The surface that this antibody Fv covers on acylphosphatase, from an Acidobacteriota bacterium, is formed mainly by two helices and their neighboring loops. It combines exposed hydrophobic side chains with several acidic residues and a few arginines.

Target sequence: MTLARRYIVRGTVQGVGYRFFTCTCADALGIRGWVKNLPDGTVEVHAEGDEEQLKEFEFDLSRGARYARVSGVDSREVETGSHPDFKIRR

Starting Fv: VH: QVQLVQSGAEVKKPGASVKVSCKASGYTFTSHIINWVRQAPRQGLEWMGMINPSDGNTRYAQKFKDRVTMTRDTSTSTVYMELSSLRSEDTAVYYCARLSVDKGRYYLGYWGQGTLVTVSS VL: DIVMTQTPLSLSVTPGQPASISCRSSESLSLNPESTFAYWYLHKPGQPPQLLIYLASNRFSGVPDRFSGSGSGTDFTLKISRVEAEDVGVYYCMQLFGKPRTFGGGTKVEIK

All structures and outcomes here are computed rather than measured, with each edit's effect inferred from a modelled interface. Residues are numbered sequentially along each chain, not by an antibody scheme. Each trial is compared with the parent sequence, meaning the best design up to that point.

## Trial 1: heavy-chain T30Y

Heavy-chain Thr30, in CDR-H1, only grazes target Asp50 and Gln53. Replacing it with tyrosine leaves predicted binding about the same, and the parent sequence is kept. The ring makes equally marginal contact, so its extra bulk appears to go unused. Elsewhere, the salt bridge between light-chain Lys99 and target Asp27 disappears from the model.

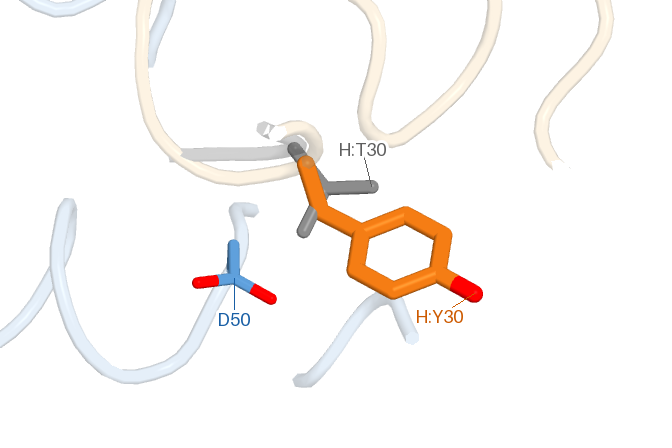
Heavy-chain T30Y beside target Asp50, with the old side chain in gray, the new one in orange and the target in blue. Throughout, dashed lines are the polar contacts of just the one model drawn; the discussion ignores those that don't recur across predictions.

## Trial 2: heavy-chain K103V

Valine replaces heavy-chain Lys103, a CDR-H3 residue that lies against target Phe59 and hydrogen-bonds through its backbone to target Glu56. The calculation strongly disfavors the edit, which is dropped. No reliable binding arrangement emerges, so new contacts cannot be read. Valine is short and branches next to the backbone, and it may fail to reach Phe59 or distort the loop at Glu56.

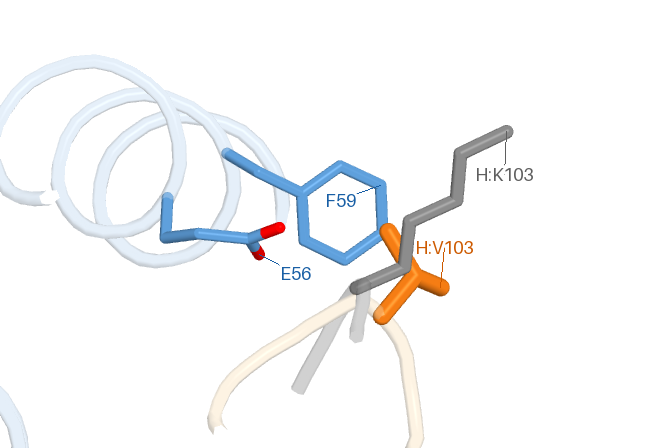
Heavy-chain K103V, overlaid on the parent's pose, with target Glu56 and Phe59.

## Trial 3: light-chain S30E

Light-chain Ser30, in CDR-L1, has no consistent contact with the target. With glutamate here, the Fv is predicted to bind much more tightly, and this variant becomes the parent sequence. The longer, negatively charged side chain forms a salt bridge with target Arg66, the likely source of the gain. Heavy-chain Asp55 also settles against target Arg32, while heavy-chain Leu99 loses its packing with target Ala28.

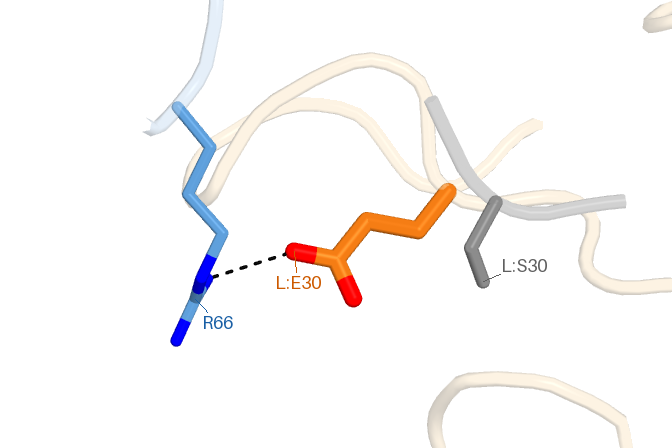
Light-chain S30E with target Arg66.

## Trial 4: heavy-chain V101H

In CDR-H3, heavy-chain Val101 rests against target Leu29 and Glu56 and is changed to histidine. The calculation has no clear preference, so valine stays. Histidine contacts the same two residues, suggesting that the site accepts a ring but gains little from this one. A hydrogen bond also appears between heavy-chain Thr30 and target Asp50, without evident benefit.

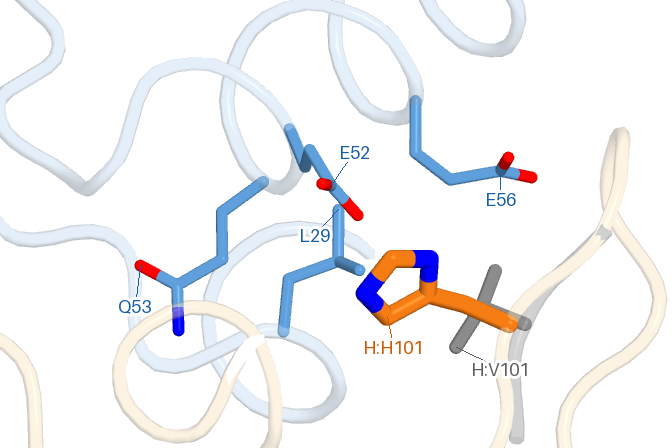
Heavy-chain V101H among target Leu29, Glu52, Gln53 and Glu56.

## Trial 5: heavy-chain R59M

This edit puts methionine at heavy-chain Arg59 in CDR-H2, which in the current parent sequence only brushes target Asp27, Pro84 and Asp85. Predicted binding is essentially unchanged, and the edit is not carried forward. Methionine finds no stable partner on the target. That the positive charge can be removed so easily suggests the arginine contributes little in this background.

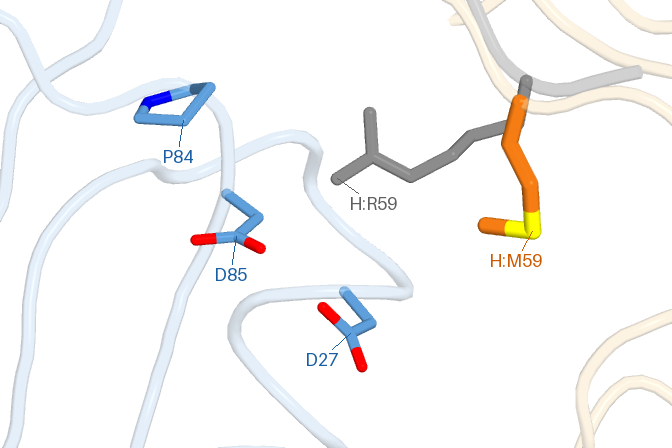
Heavy-chain R59M near target Asp27, Pro84 and Asp85.

## Trial 6: light-chain E30R

Light-chain Glu30, the salt-bridge partner of target Arg66, is changed to arginine. The variant is predicted to bind more weakly, and glutamate is retained. Two positive side chains now sit close together where there had been an ion pair. Since glutamate outranks both serine and arginine here, charge complementarity probably matters more than side-chain length alone.

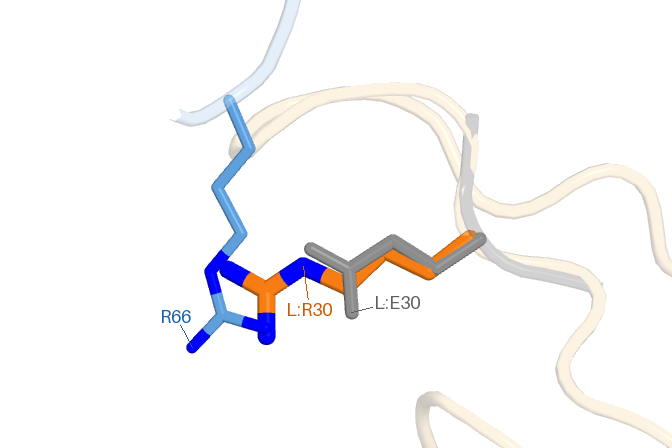
Light-chain E30R with target Arg66.

## Trial 7: heavy-chain V101Y

Tyrosine now takes the place of heavy-chain Val101, against target Leu29 and Glu56. This edit is favored by the calculation and enters the parent sequence. Tyrosine keeps both contacts and extends to target Glu52, which neither valine nor histidine packs against, so its greater reach may explain the gain.

Changes elsewhere could also contribute. Heavy-chain Thr30 and Ser54 gain hydrogen bonds to target Asp50 and Thr2, respectively, and heavy-chain Asp102 no longer lies near the like charge of target Glu56. Heavy-chain Asp55 gives up its packing against target Arg32.

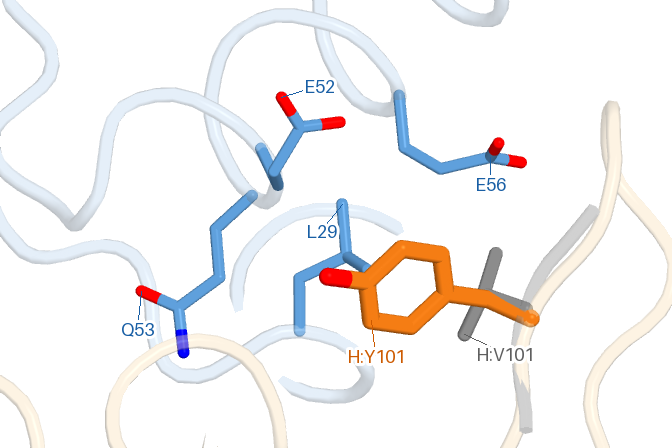
Heavy-chain V101Y among target Leu29, Glu52, Gln53 and Glu56.

## Trial 8: heavy-chain Y106K

Heavy-chain Tyr106, in CDR-H3, covers target Ala28, Leu29 and Glu56 and hydrogen-bonds to target Asp60. With lysine in its place, the Fv is predicted to bind far more weakly, so tyrosine remains. The variant cannot be placed on the target with confidence. Although lysine might complement the nearby acids, its flexible chain probably cannot replace a broad ring that spans both helices.

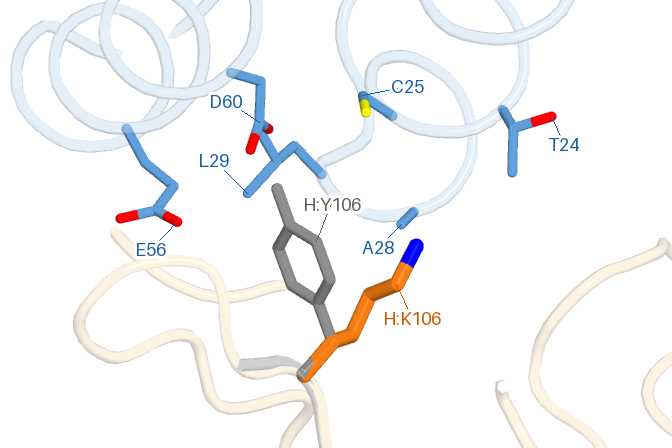
Heavy-chain Y106K, overlaid on the parent's pose, with target Thr24, Cys25, Ala28, Leu29, Glu56 and Asp60.

## Trial 9: light-chain N32D

Aspartate is substituted for light-chain Asn32, a CDR-L1 residue in slight contact with target Phe21, Arg63, Gly64 and Arg66. The edit is heavily disfavored by the calculation and is set aside. The modelled complex is too uncertain to interpret, and the original contacts do not explain the result, especially with two target arginines nearby. One possibility is that the asparagine amide helps hold the loop in shape.

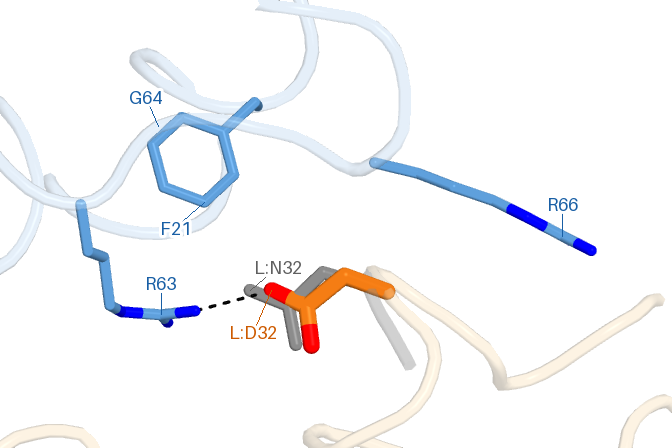
Light-chain N32D near target Phe21, Arg63, Gly64 and Arg66.

## Trial 10: heavy-chain I33V

Heavy-chain Ile33, in CDR-H1, sits against target Leu29 and Gly30, and valine shortens it by one carbon. The resulting Fv is predicted to bind more tightly and becomes the parent sequence. Valine only skims target Ala28, Leu29, Gly30 and Gln53, while heavy-chain Asp55 gains packing against target Thr2. Less direct contact does not itself explain the gain, but the smaller residue may relieve crowding and let neighboring loops settle.

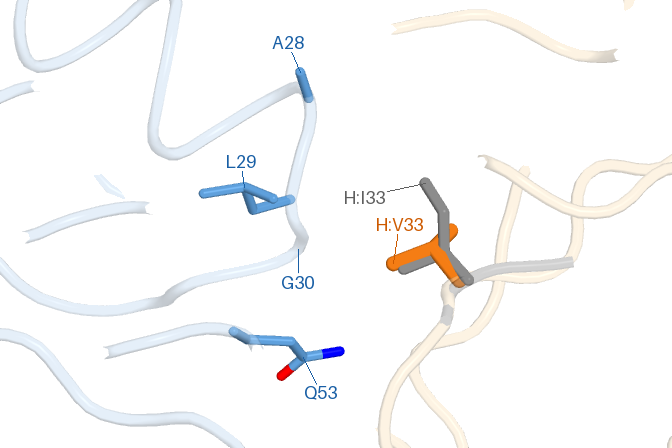
Heavy-chain I33V with target Ala28, Leu29, Gly30 and Gln53.

## Trial 11: heavy-chain M50Y

Heavy-chain Met50, in CDR-H2, scarcely reaches target Asp27. Its exchange for tyrosine is neither favored nor disfavored, and methionine is kept. The tyrosine does hydrogen-bond to the backbone of target Asp27 and meets target Gly30. The cost of accommodating the ring or removing water from its hydroxyl may offset these added contacts.

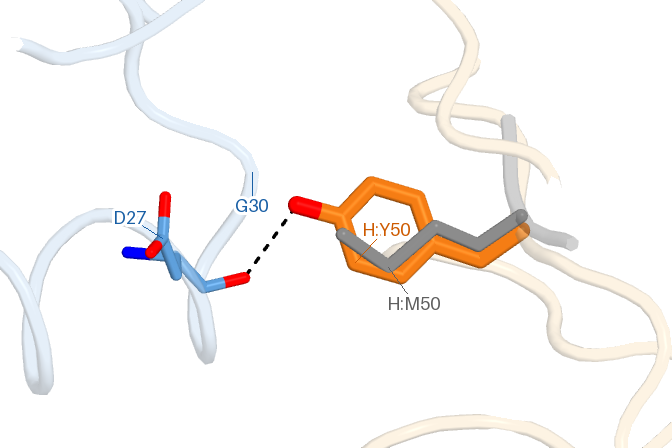
Heavy-chain M50Y beside target Asp27 and Gly30.

## Trial 12: heavy-chain N52R

Arginine replaces heavy-chain Asn52, which hydrogen-bonds from CDR-H2 to target Gln53 and the backbone of target Gly30. Much weaker binding is predicted, and the parent sequence stands. The calculation yields no dependable structure for the complex. A compact amide seems suited to this close approach, whereas arginine probably crowds the site and disrupts its hydrogen bonding.

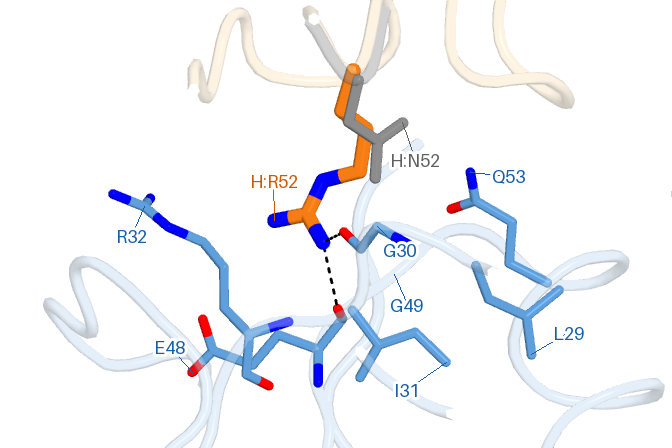
Heavy-chain N52R with target Leu29, Gly30, Ile31, Arg32, Glu48, Gly49 and Gln53.

## Trial 13: light-chain F97M

In CDR-L3, light-chain Phe97 leans on target Phe20 and is changed to methionine. The two versions are predicted to bind about equally well, so phenylalanine stays. Methionine contacts target Phe20 and Thr24, and heavy-chain Tyr106 picks up target Cys25. The position appears to be satisfied by a sizeable hydrophobic side chain, whether or not it is aromatic.

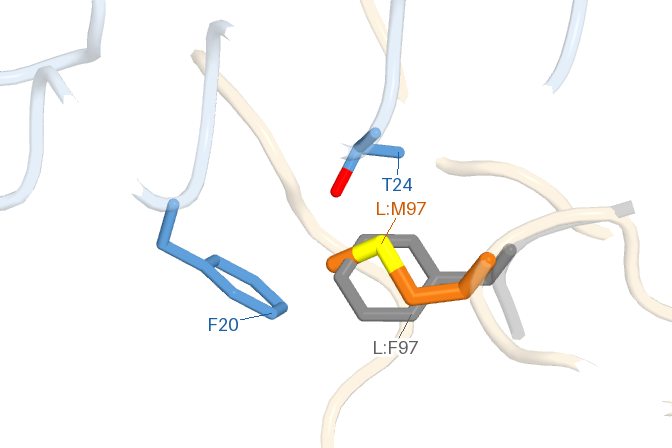
Light-chain F97M beside target Phe20 and Thr24.

## Trial 14: heavy-chain G104I

Heavy-chain Gly104, whose backbone hydrogen-bonds from CDR-H3 to target Glu56, is changed to isoleucine. The calculation disfavors this variant by a wide margin, and it is discarded. Its position on the target is unresolved. Glycine permits tight turns and close approaches, so a bulky, branched replacement could either clash with the target or reshape the loop.

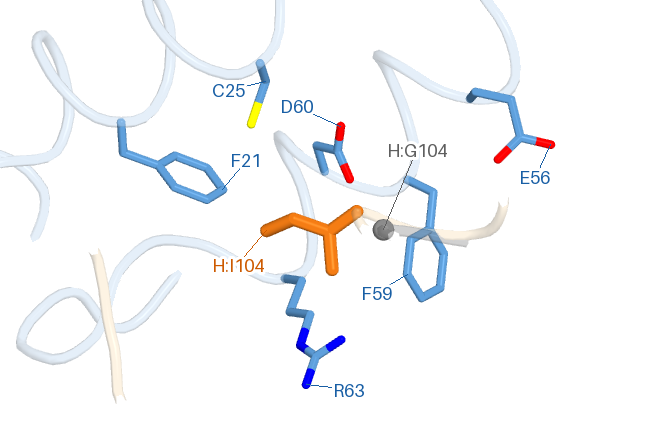
Heavy-chain G104I with target Phe21, Cys25, Glu56, Phe59, Asp60 and Arg63.

## Trial 15: heavy-chain K103F

Phenylalanine is placed at heavy-chain Lys103, which still contacts target Phe59 and bonds through its backbone to target Glu56. Predicted affinity hardly moves, and lysine is retained. Phenylalanine preserves both interactions, implying that the positive charge is dispensable. Taken with the valine result, this suggests a need for a longer side chain that does not branch next to the backbone.

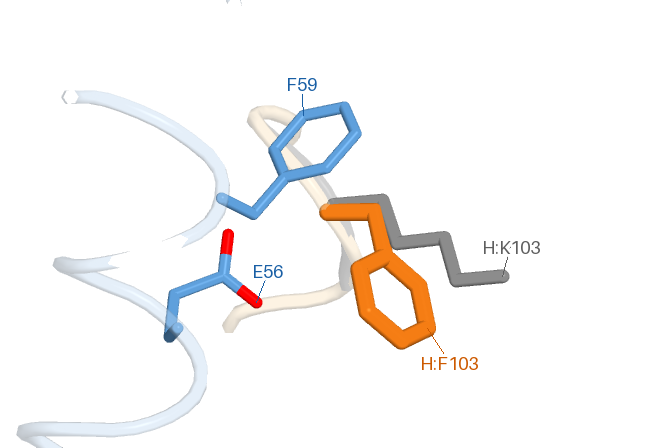
Heavy-chain K103F with target Glu56 and Phe59.

## Trial 16: heavy-chain L99M

Heavy-chain Leu99, in CDR-H3, lies against target Leu29 in the current parent sequence. The calculation is largely indifferent to methionine here, and the edit is not adopted. Contact shifts to target Ala28, and heavy-chain Thr30 loses its hydrogen bond to target Asp50. One hydrophobic contact seems to have been traded for another of similar value.

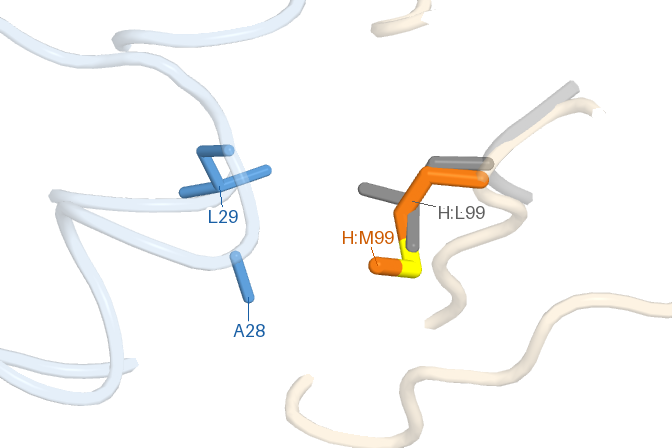
Heavy-chain L99M beside target Ala28 and Leu29.

## The resulting design and the target's preferences

The best design in the series carries light-chain S30E and heavy-chain I33V+V101Y. It is predicted to bind much more tightly than the starting Fv, and its interface is modelled with confidence.

Final Fv: VH: QVQLVQSGAEVKKPGASVKVSCKASGYTFTSHVINWVRQAPRQGLEWMGMINPSDGNTRYAQKFKDRVTMTRDTSTSTVYMELSSLRSEDTAVYYCARLSYDKGRYYLGYWGQGTLVTVSS VL: DIVMTQTPLSLSVTPGQPASISCRSSESLELNPESTFAYWYLHKPGQPPQLLIYLASNRFSGVPDRFSGSGSGTDFTLKISRVEAEDVGVYYCMQLFGKPRTFGGGTKVEIK

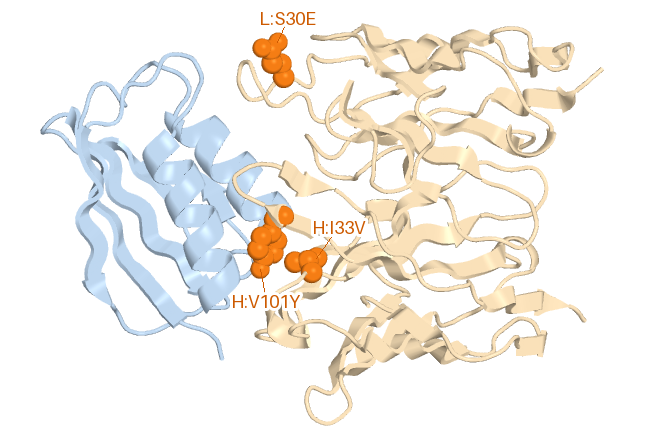
The whole final complex, with the target in pale blue, the Fv in pale orange and the side chains that differ from the start as orange spheres.

Across the two target helices, the predictions favor broad aromatic side chains in CDR-H3. Heavy-chain Tyr101 and Tyr106 both cover target Leu29 and Glu56, with the former reaching target Glu52 and the latter hydrogen-bonding to target Asp60. Between them, the loop backbone engages Glu56, with glycine preferred at heavy-chain position 104 and either lysine or phenylalanine accepted at 103. Near target Gly30, compact residues are favored: valine at heavy-chain position 33 and a hydrogen-bonding asparagine at 52.

On the light-chain side, the predictions favor glutamate at position 30 opposite target Arg66, asparagine at 32, and a hydrophobic residue at 97 against target Phe20. The final model also pairs heavy-chain Asp55 with target Arg32, and both heavy-chain Arg59 and light-chain Lys99 with target Asp27, although no trial establishes that these salt bridges are needed.

The predictions argue against a positive charge facing target Arg66, aspartate at light-chain position 32, and lysine in place of heavy-chain Tyr106. They likewise disfavor valine at heavy-chain position 103 and the bulky replacements tried at 52 and 104. Added contact alone, as with tyrosine at heavy-chain position 50, does not ensure tighter predicted binding.